# Varying a minibinder against a Bacillales ferrochelatase

The target is a ferrochelatase from Bacillales, possibly just one domain of it. Its binding site combines a helical face, a strand near the end of the chain and neighbouring loops.

Target sequence: MRGIVLLNPNYKIGDLHTNESFAIQKIVTDKYMEEKNISPVILNPYQIHLYYTIPHELLFNLQNRKTDQIDCLVLHSPETIERFIYIYPEKWLELCGYFKEIISVATQTPVRKYEAN

Starting minibinder, 89 residues: NSEKFRYLYRVNVSKIEDKDEFFRYLNDHIENDEELKKYPSALIVVSKDEGDKDIFWVFIEADSDEIAEKAAKRALELLKELFEEFLAQ

Backbone model:
């Protein structure tokens, strides 16, 4: 099973700051990928991270590749992509066409945060 | 919707010289801890911050707040013990 992870570093889960939200998005999606044995797809050989953060960039890279429909696009939650869907619904439909399945691995639930020192 | 209970701890590891070794030993201690084995449904993840090498995150998620809290307390105990061991070297 092959997949792409798309994270939103500007999205805030609940009352969290963006860095806290990004940490949770990455932790939860990484765990899902591991548990389901999903191999990350790398569209650009110079890609530094095994994930995407910009939906326009992901779509551009998909448009420049030949063909194989990817098994899944993995998101933390639907809310992480809602703004993109609202502003660019046609691009979202095209993006979805490259995947057999769109997976949201979590729901919006409050997170208790602490400093450990 | 089934509710999950989540705890996120920000851990400053700036005083640890070999952060990769500390990360590895912390994960080993969490994985092998007998008390944490009492909470097999609790997800415990240690993660390095993507931008700040001096920050680790400890994330706990469980189906009950009681389990999440107990697992978090134990994971932080292990972290504190290991942190002190690394500083004593």
């Amino acid at each position: 099973m092959r997949g792409i992870v798309l994270l939103n570093p500007n999205y805030k889960i609940g009352d969290l700051h963006t860095n806290e939200s990004f940490a949770i998005q990455k932790i939860v999606t990484d765990k899902y990928m591991e548990e389901k044995n999903i191999s990350p797809v790398i569209l650009n050989p110079y890609q530094i991270h095994l994930y995407y953060t910009i939906p326009h960039e992901l779509l551009f890279n998909l448009q420049n590749r030949k063909t194989d429909q990817i098994d899944c696009l993995v998101l933390h939650s639907p809310e992480t992509i809602e703004r993109f869907i609202y502003i660019y619904p046609e691009k979202w439909l095209e993006l979805c066409g490259y995947f057999k399945e769109i997976i949201s691995v979590a729901t919006q639930t409050p997170v208790r945060k602490y400093e450990a020192n | 919707n089934s509710e999950k209970f989540r705890y996120l701890y920000r851990v400053n590891v700036s005083k640890i010289e070999d952060k990769d070794e500390f990360f590895r030993y912390l994960n080993d201690h969490i994985e092998n801890d007998e008390e944490l084995k009492k909470y097999p449904s609790a997800l415990i993840v240690v993660s390095k911050d993507e931008g700040d090498k001096d920050i680790f995150w400890v994330f706990i998620e469980a189906d009950s707040d009681e389990i999440a809290e107990k697992a978090a307390k134990r994971a932080l105990e292990l972290l504190k013990e290991l942190f002190e061991e690394f500083l004593a070297q």

The helical face runs from target Asn19 to Lys31, and the strand from Arg112 to Glu115. The binder's first strand pairs with that target strand, while its second and third strands lie against the helix.

All structures and binding effects described here are computed, not measured. Each mutant is built from and compared with the incumbent, the best design so far, and its changes carry forward only if it takes that place.

## 1. Positions 50 and 76

This mutant has leucine in place of Glu50 and tyrosine in place of Leu76. Glu50, in a binder loop, rests against target Phe22, forms a salt bridge with Lys26 and hydrogen-bonds to Tyr51. Leu76, in the binder's second helix, grazes target Ala116.

In the model, the pair renders the binder less sticky toward the target, so the incumbent stays. No reliable bound arrangement emerges. Leucine cannot make glutamate's polar interactions, which may explain the loss, but the tyrosine could also contribute.

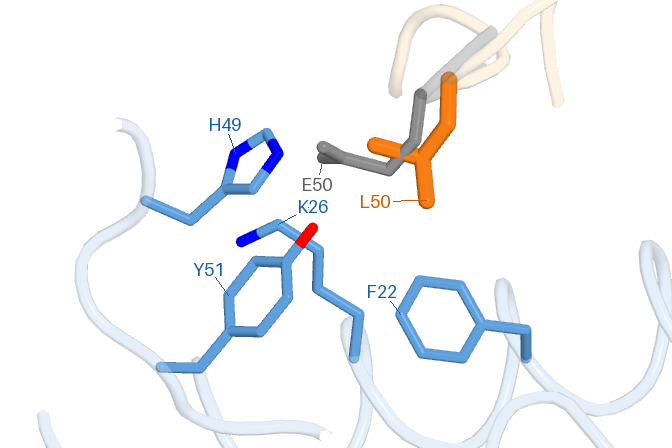
Leucine (orange) in place of binder Glu50 (gray), with target Phe22, Lys26, His49 and Tyr51 (blue). Dashes in these pictures mark polar contacts in a single prediction; the description keeps to bonds found in a majority of the models.

## 2. Position 4

Histidine goes in place of Lys4, a binder loop residue with no consistent target contact.

It would seem that the change leaves predicted affinity lower, and it is dropped. The binder's placement becomes uncertain, for reasons the contacts do not explain.

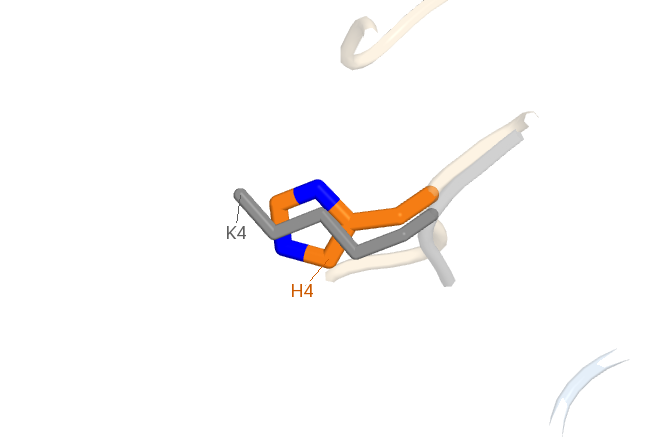
Histidine in place of binder Lys4, with no target residue close enough to draw.

## 3. Positions 9 and 47

Here the binder has isoleucine in place of Tyr9 and proline in place of Ser47. Tyr9, on its first strand, lies against target Tyr114; Ser47, on its second, meets target Ile27.

The predicted consequence is weakened binding, with no dependable model of the complex, and the incumbent holds. Proline lacks a backbone amide hydrogen and often disrupts strands, making it a suspect, though this mutant cannot separate the changes.

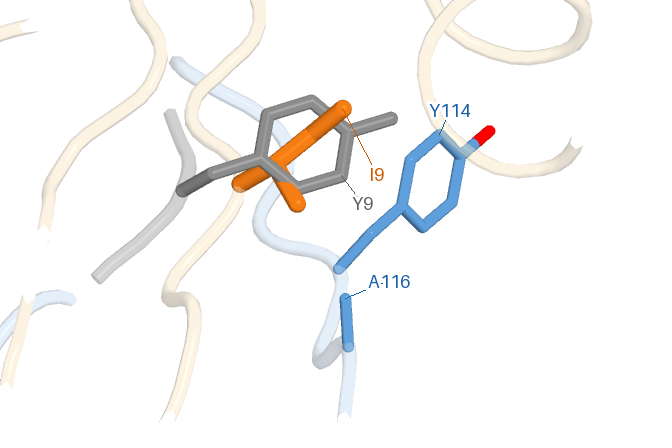
Isoleucine in place of binder Tyr9, with target Tyr114 and Ala116.

## 4. Position 7

Tryptophan stands in place of Tyr7 on the binder's first strand. The tyrosine sits against target Arg112 and Tyr114 and hydrogen-bonds to the arginine.

Engineered into the incumbent, the change is predicted to leave binding about the same, so tyrosine stays. Tryptophan touches both target residues but loses the hydrogen bond. This suggests that a broad aromatic face can serve here without that bond.

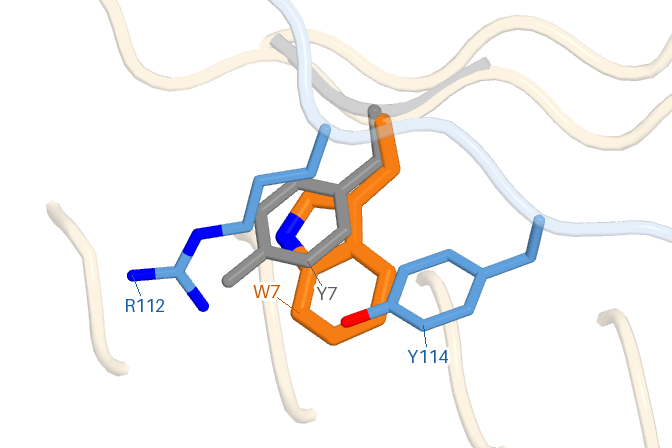
Tryptophan in place of binder Tyr7, with target Arg112 and Tyr114.

## 5. Position 81

Lysine in place of Glu81 reverses a charge on the binder's second helix, where the glutamate makes no lasting target contact.

On a quick pass, the prediction seems binding-neutral, and the incumbent remains. Lysine finds no steady partner either, which probably explains why either charge is tolerated.

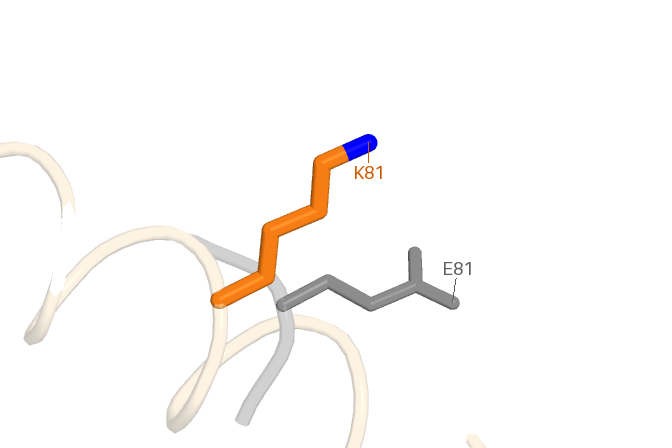
Lysine in place of binder Glu81, with no target residue near enough to show.

## 6. Position 6

This mutant carries serine in place of Arg6 on the binder's first strand. The arginine hydrogen-bonds to target Thr109 and leans on Val111, while its backbone pairs with that of target Arg112.

As modelled, serine renders the binder stickier toward the target, and the mutant becomes the incumbent. The Thr109 bond disappears, but the Val111 contact and backbone pairing survive, and binder Leu76 now settles against target Ala116. Removing a long, charged side chain may let the partners seat more comfortably.

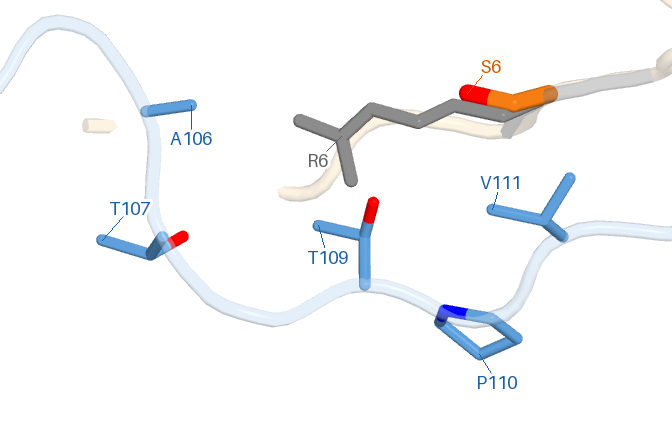
Serine in place of binder Arg6, with target Thr109, Pro110 and Val111.

## 7. Positions 47 and 56

Proline in place of Ser47 comes with glutamine in place of Phe56. Binder Ser47 touches target Ile27, whereas Phe56, on the binder's third strand, has no regular target contact.

It would seem that the pair leaves computed affinity far lower, and neither change is kept. The binder cannot be placed with confidence. Proline may distort the sheet, and losing phenylalanine may disturb the binder's own packing; either could be responsible.

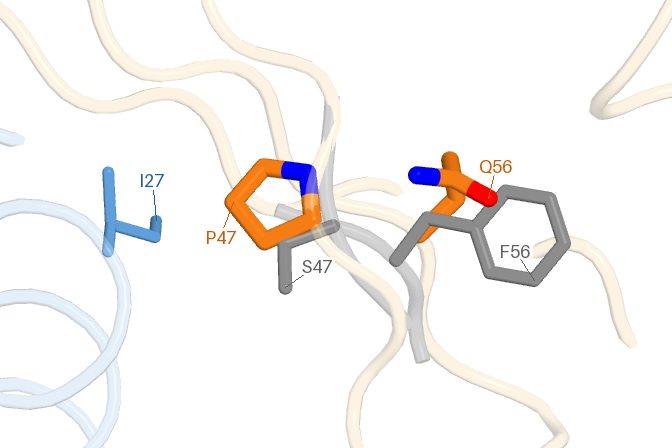
Proline and glutamine in place of binder Ser47 and Phe56, laid onto the earlier design's pose, with target Ile27.

## 8. Position 7

Glutamine goes in place of binder Tyr7, which contacts target Tyr114 and Arg112 and hydrogen-bonds to the latter.

The predicted consequence is greatly weakened binding, with no trustworthy bound structure, so tyrosine stays. Glutamine can form hydrogen bonds but has no ring. Since tryptophan is tolerated, aromatic packing looks like this position's main contribution.

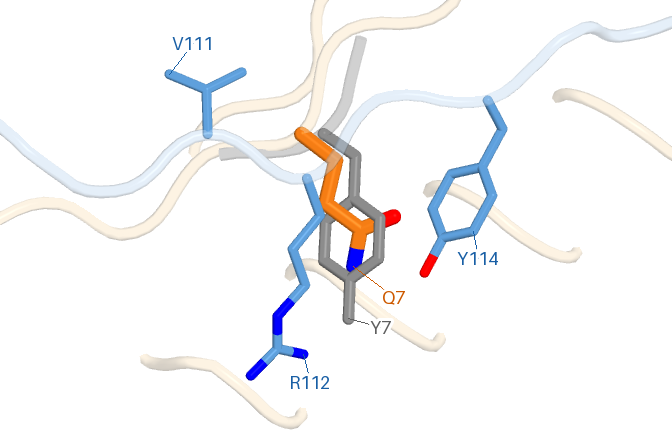
Glutamine in place of binder Tyr7, overlaid on the earlier design's pose, with target Val111, Arg112 and Tyr114.

## 9. Position 47

Proline in place of Ser47 now appears alone, at the point where the binder's second strand meets target Ile27.

Engineered into the incumbent, it is predicted to loosen binding sharply and is set aside. No clear binding geometry emerges. Proline is thus enough to cause a large loss by itself, probably because its ring restricts the backbone and interrupts the sheet's hydrogen bonding.

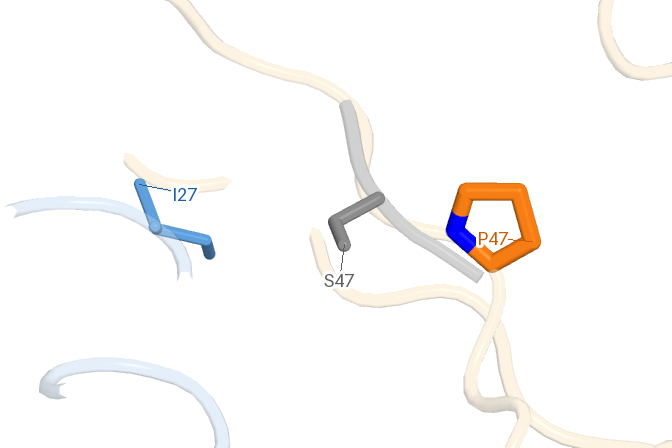
Proline in place of binder Ser47, laid onto the earlier design's pose, with target Ile27.

## 10. Position 83

Tyrosine in place of Phe83 adds a hydroxyl to a ring on the binder's second helix that rests against target Asn117.

At a glance, the change seems neutral for computed binding, and phenylalanine stays. Tyrosine only brushes Asn117, suggesting that close contact with the end of the target chain contributes little.

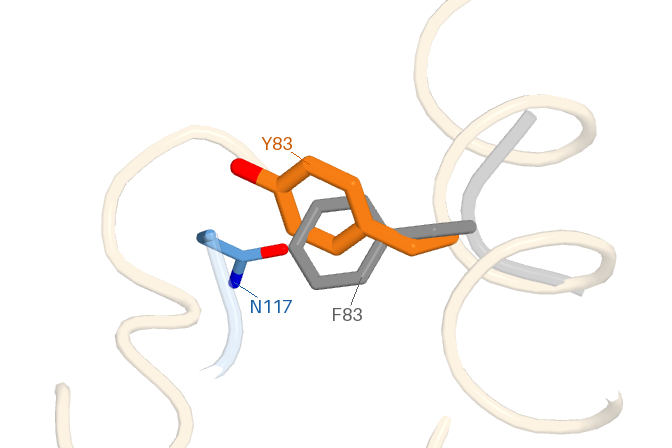
Tyrosine in place of binder Phe83, with target Asn117.

## 11. Position 57

Isoleucine stands in place of Trp57 on the binder's third strand. In the incumbent, the tryptophan covers Asn19, Glu20 and Ala23 of the target helix.

In the model, isoleucine renders the binder much less sticky toward the target, and the incumbent holds. The complex is too uncertain to read contacts from. A short, branched side chain probably cannot span the surface that the flat indole covers.

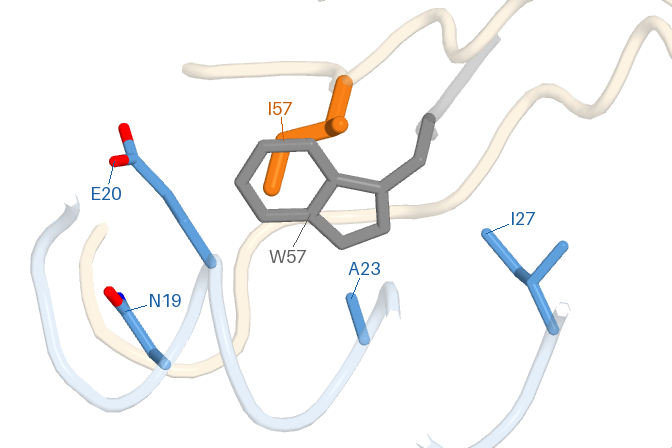
Isoleucine in place of binder Trp57, with target Asn19, Glu20, Ala23 and Ile27.

## 12. Position 10

This mutant has tyrosine in place of Arg10 on the binder's first strand. The arginine forms a salt bridge with target Glu115 in the starting design, but in the incumbent it only skims target Tyr114 and Ala116.

It would seem that tyrosine leaves predicted affinity far lower, with no reliable placement, so arginine stays. Those light contacts do not explain so large a loss. Possibly a flexible, positive side chain suits the nearby target Glu20 and Glu115 better than a rigid ring does.

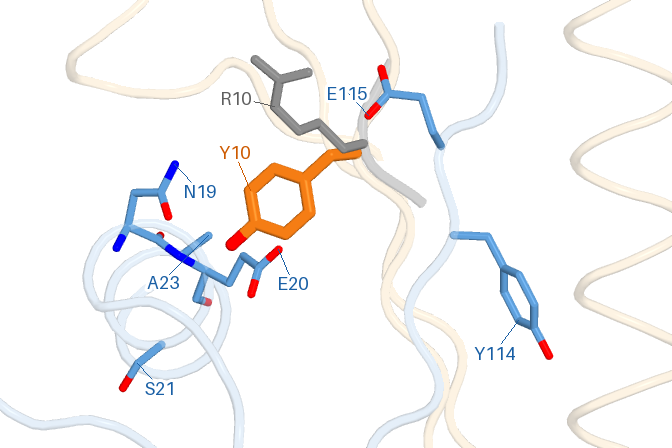
Tyrosine in place of binder Arg10, overlaid on the earlier design's pose, with target Asn19, Glu20, Tyr114 and Glu115.

## 13. Position 44

Leucine goes in place of Ile44, which lies on the binder's second strand without consistently touching the target.

The computed consequence is roughly preserved binding, and the incumbent remains. Leucine has no steady target contact either, and the binder's fold presumably accommodates both of these similar hydrophobic residues.

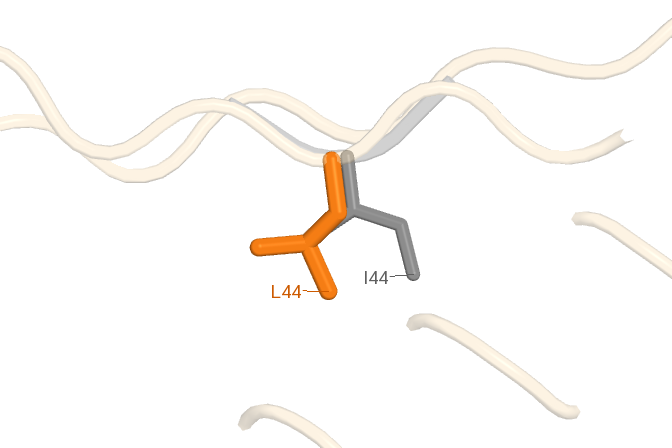
Leucine in place of binder Ile44, with no target residue within drawing range.

## 14. Position 57

Methionine in place of binder Trp57 puts a flexible chain where the indole meets target Asn19, Glu20 and Ala23.

Engineered into the incumbent, methionine loosens predicted binding and is not kept. Of those partners it retains only Glu20. Binder Ser47 also loses its packing against target Ile27, as does binder Glu50 against target Phe22 and Lys26.

Binder Asp49 gains a hydrogen bond to target Asn19, and binder Arg10 forms a salt bridge with target Glu20 while nearing the like charge of Lys113. These new bonds apparently cannot make up for tryptophan, which may help seat the whole sheet on the helix.

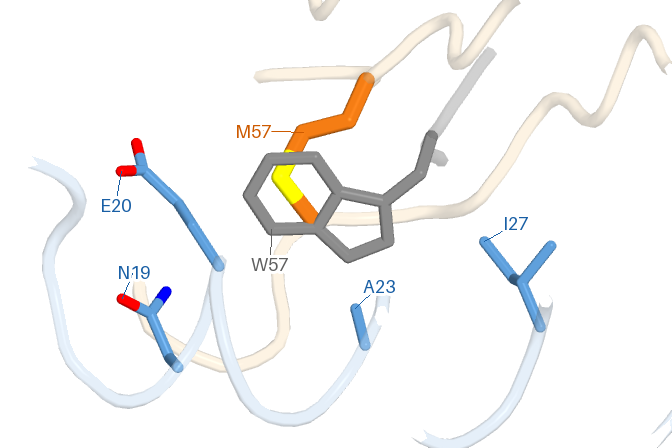
Methionine in place of binder Trp57, with target Asn19, Glu20, Ala23 and Ile27.

## 15. Position 9

Valine stands in place of Tyr9, whose ring extends from the binder's first strand to target Tyr114.

On a quick pass, valine seems to help predicted binding greatly, and it joins Ser6 in a new incumbent. It still touches Tyr114, which now also meets Ala72 and Leu76 of the binder's second helix. Binder Asn12 gains a backbone hydrogen bond with target Ala116.

Valine favors strands, and its smaller size probably lets Tyr114 nestle against that helix. The earlier loss with the similar isoleucine may therefore reflect the accompanying proline.

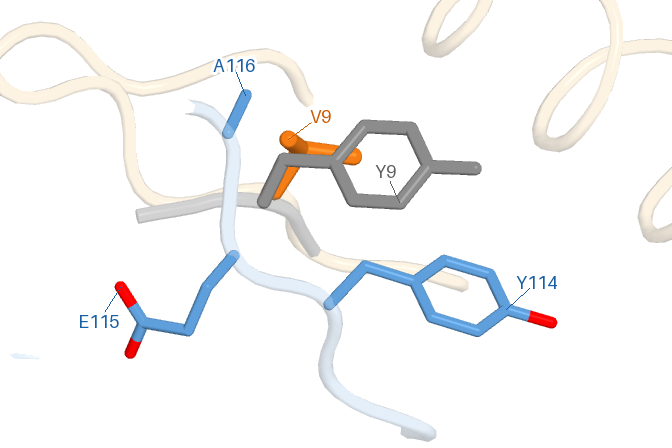
Valine in place of binder Tyr9, with target Tyr114, Glu115 and Ala116.

## 16. Position 59

Here valine goes in place of Phe59 on the binder's third strand. The ring lies across target Ile24, Ile27 and Val28.

As modelled, the change renders the binder far less sticky toward the target, so phenylalanine stays. No convincing complex emerges. Valine is hydrophobic too, but it probably lacks the reach to cover this nonpolar patch.

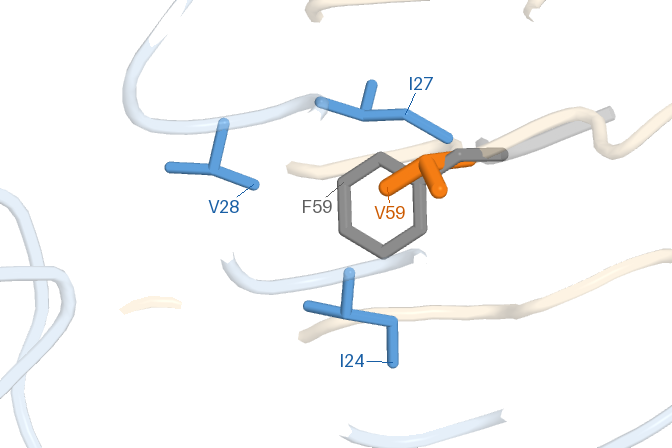
Valine in place of binder Phe59, with target Ile24, Ile27 and Val28.

## 17. Positions 8 and 43

This mutant combines methionine in place of Leu8 with isoleucine in place of Leu43. Leu8, on the binder's first strand, touches target Glu20 and Ile24 and pairs its backbone with Arg112 and Tyr114. Leu43, on the binder's second strand, meets target Lys31.

It would seem that the pair leaves modelled affinity much lower, and the incumbent holds. Binder Met8 keeps Ile24 and the backbone bonds but loses Glu20, while binder Ile43 still touches Lys31. That modest difference hardly explains the drop. Side-chain shape may matter, but neither change can be singled out.

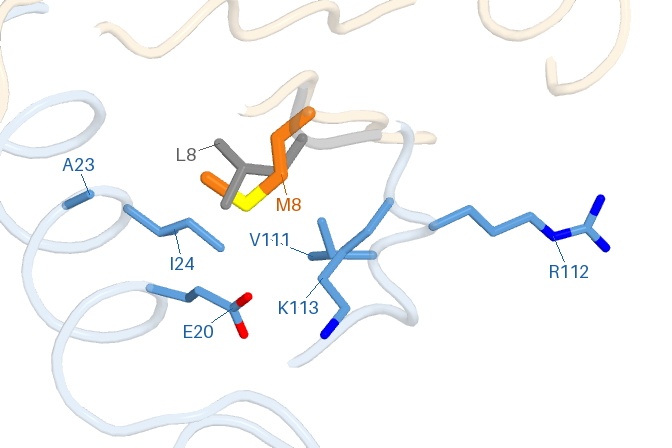
Methionine in place of binder Leu8, with target Glu20, Ala23, Ile24 and Arg112.

## 18. Positions 47 and 79

Alanine goes in place of both Ser47 and Leu79. Binder Ser47 touches target Ile27, and Leu79, on the binder's second helix, rests against target Ala116.

The predicted consequence is strengthened binding, and both changes enter the incumbent. Ala47 keeps the Ile27 contact, while Ala79 only grazes Ala116. Binder Val11 and Lys80 now meet Ala116, and binder Lys73 reaches target Tyr114, although binder Asn12 loses its backbone bond to Ala116.

Alanine may suit the nonpolar Ile27 better than serine, and a smaller residue at 79 may let the helix approach the target strand. Neither change is tested alone.

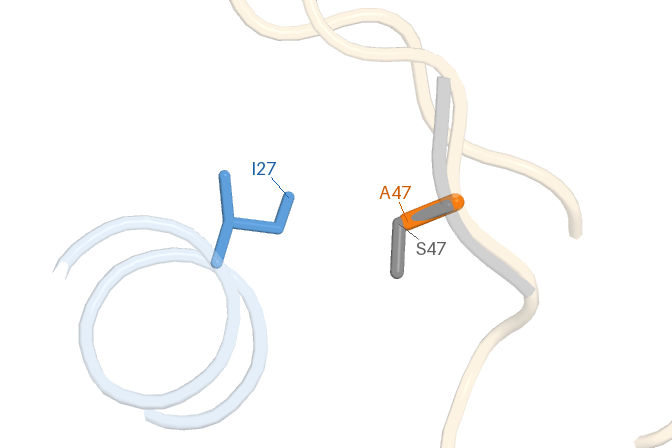
Alanine in place of binder Ser47, with target Ile27.

## What this target wants from a binder

The best design overall carries Ser6, Val9, Ala47 and Ala79. It is predicted to bind far better than the start, and its interface is modelled with confidence.

Final sequence: NSEKFSYLVRVNVSKIEDKDEFFRYLNDHIENDEELKKYPSALIVVAKDEGDKDIFWVFIEADSDEIAEKAAKRALELAKELFEEFLAQ

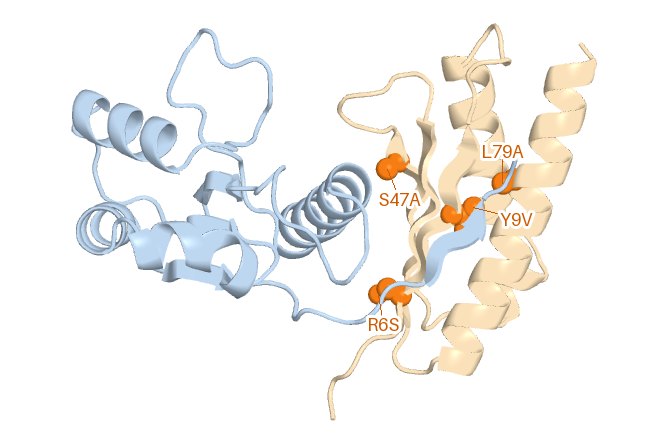
The final complex, with the target pale blue, the binder pale orange and side chains that differ from the start as orange spheres.

Along the target strand, the predictions favor backbone pairing through binder positions 6, 8 and 10. They prefer serine to arginine at 6, an aromatic ring at 7 and arginine to tyrosine at 10. Compact valine at 9 appears to leave room for the binder's second helix to meet target Tyr114.

Against the target helix, they favor the binder's large aromatics, Trp57 and Phe59. Keeping binder Leu8, Leu43, Leu76 and the salt-bridging Glu50 is also favored, as is alanine at 47 and 79, though this evidence comes only from paired changes.

The predictions argue against proline at 47, glutamine at 7, smaller nonaromatic residues at 57 or 59 and, for unclear reasons, histidine at 4. The changes tried at 44, 81 and 83 make little predicted difference.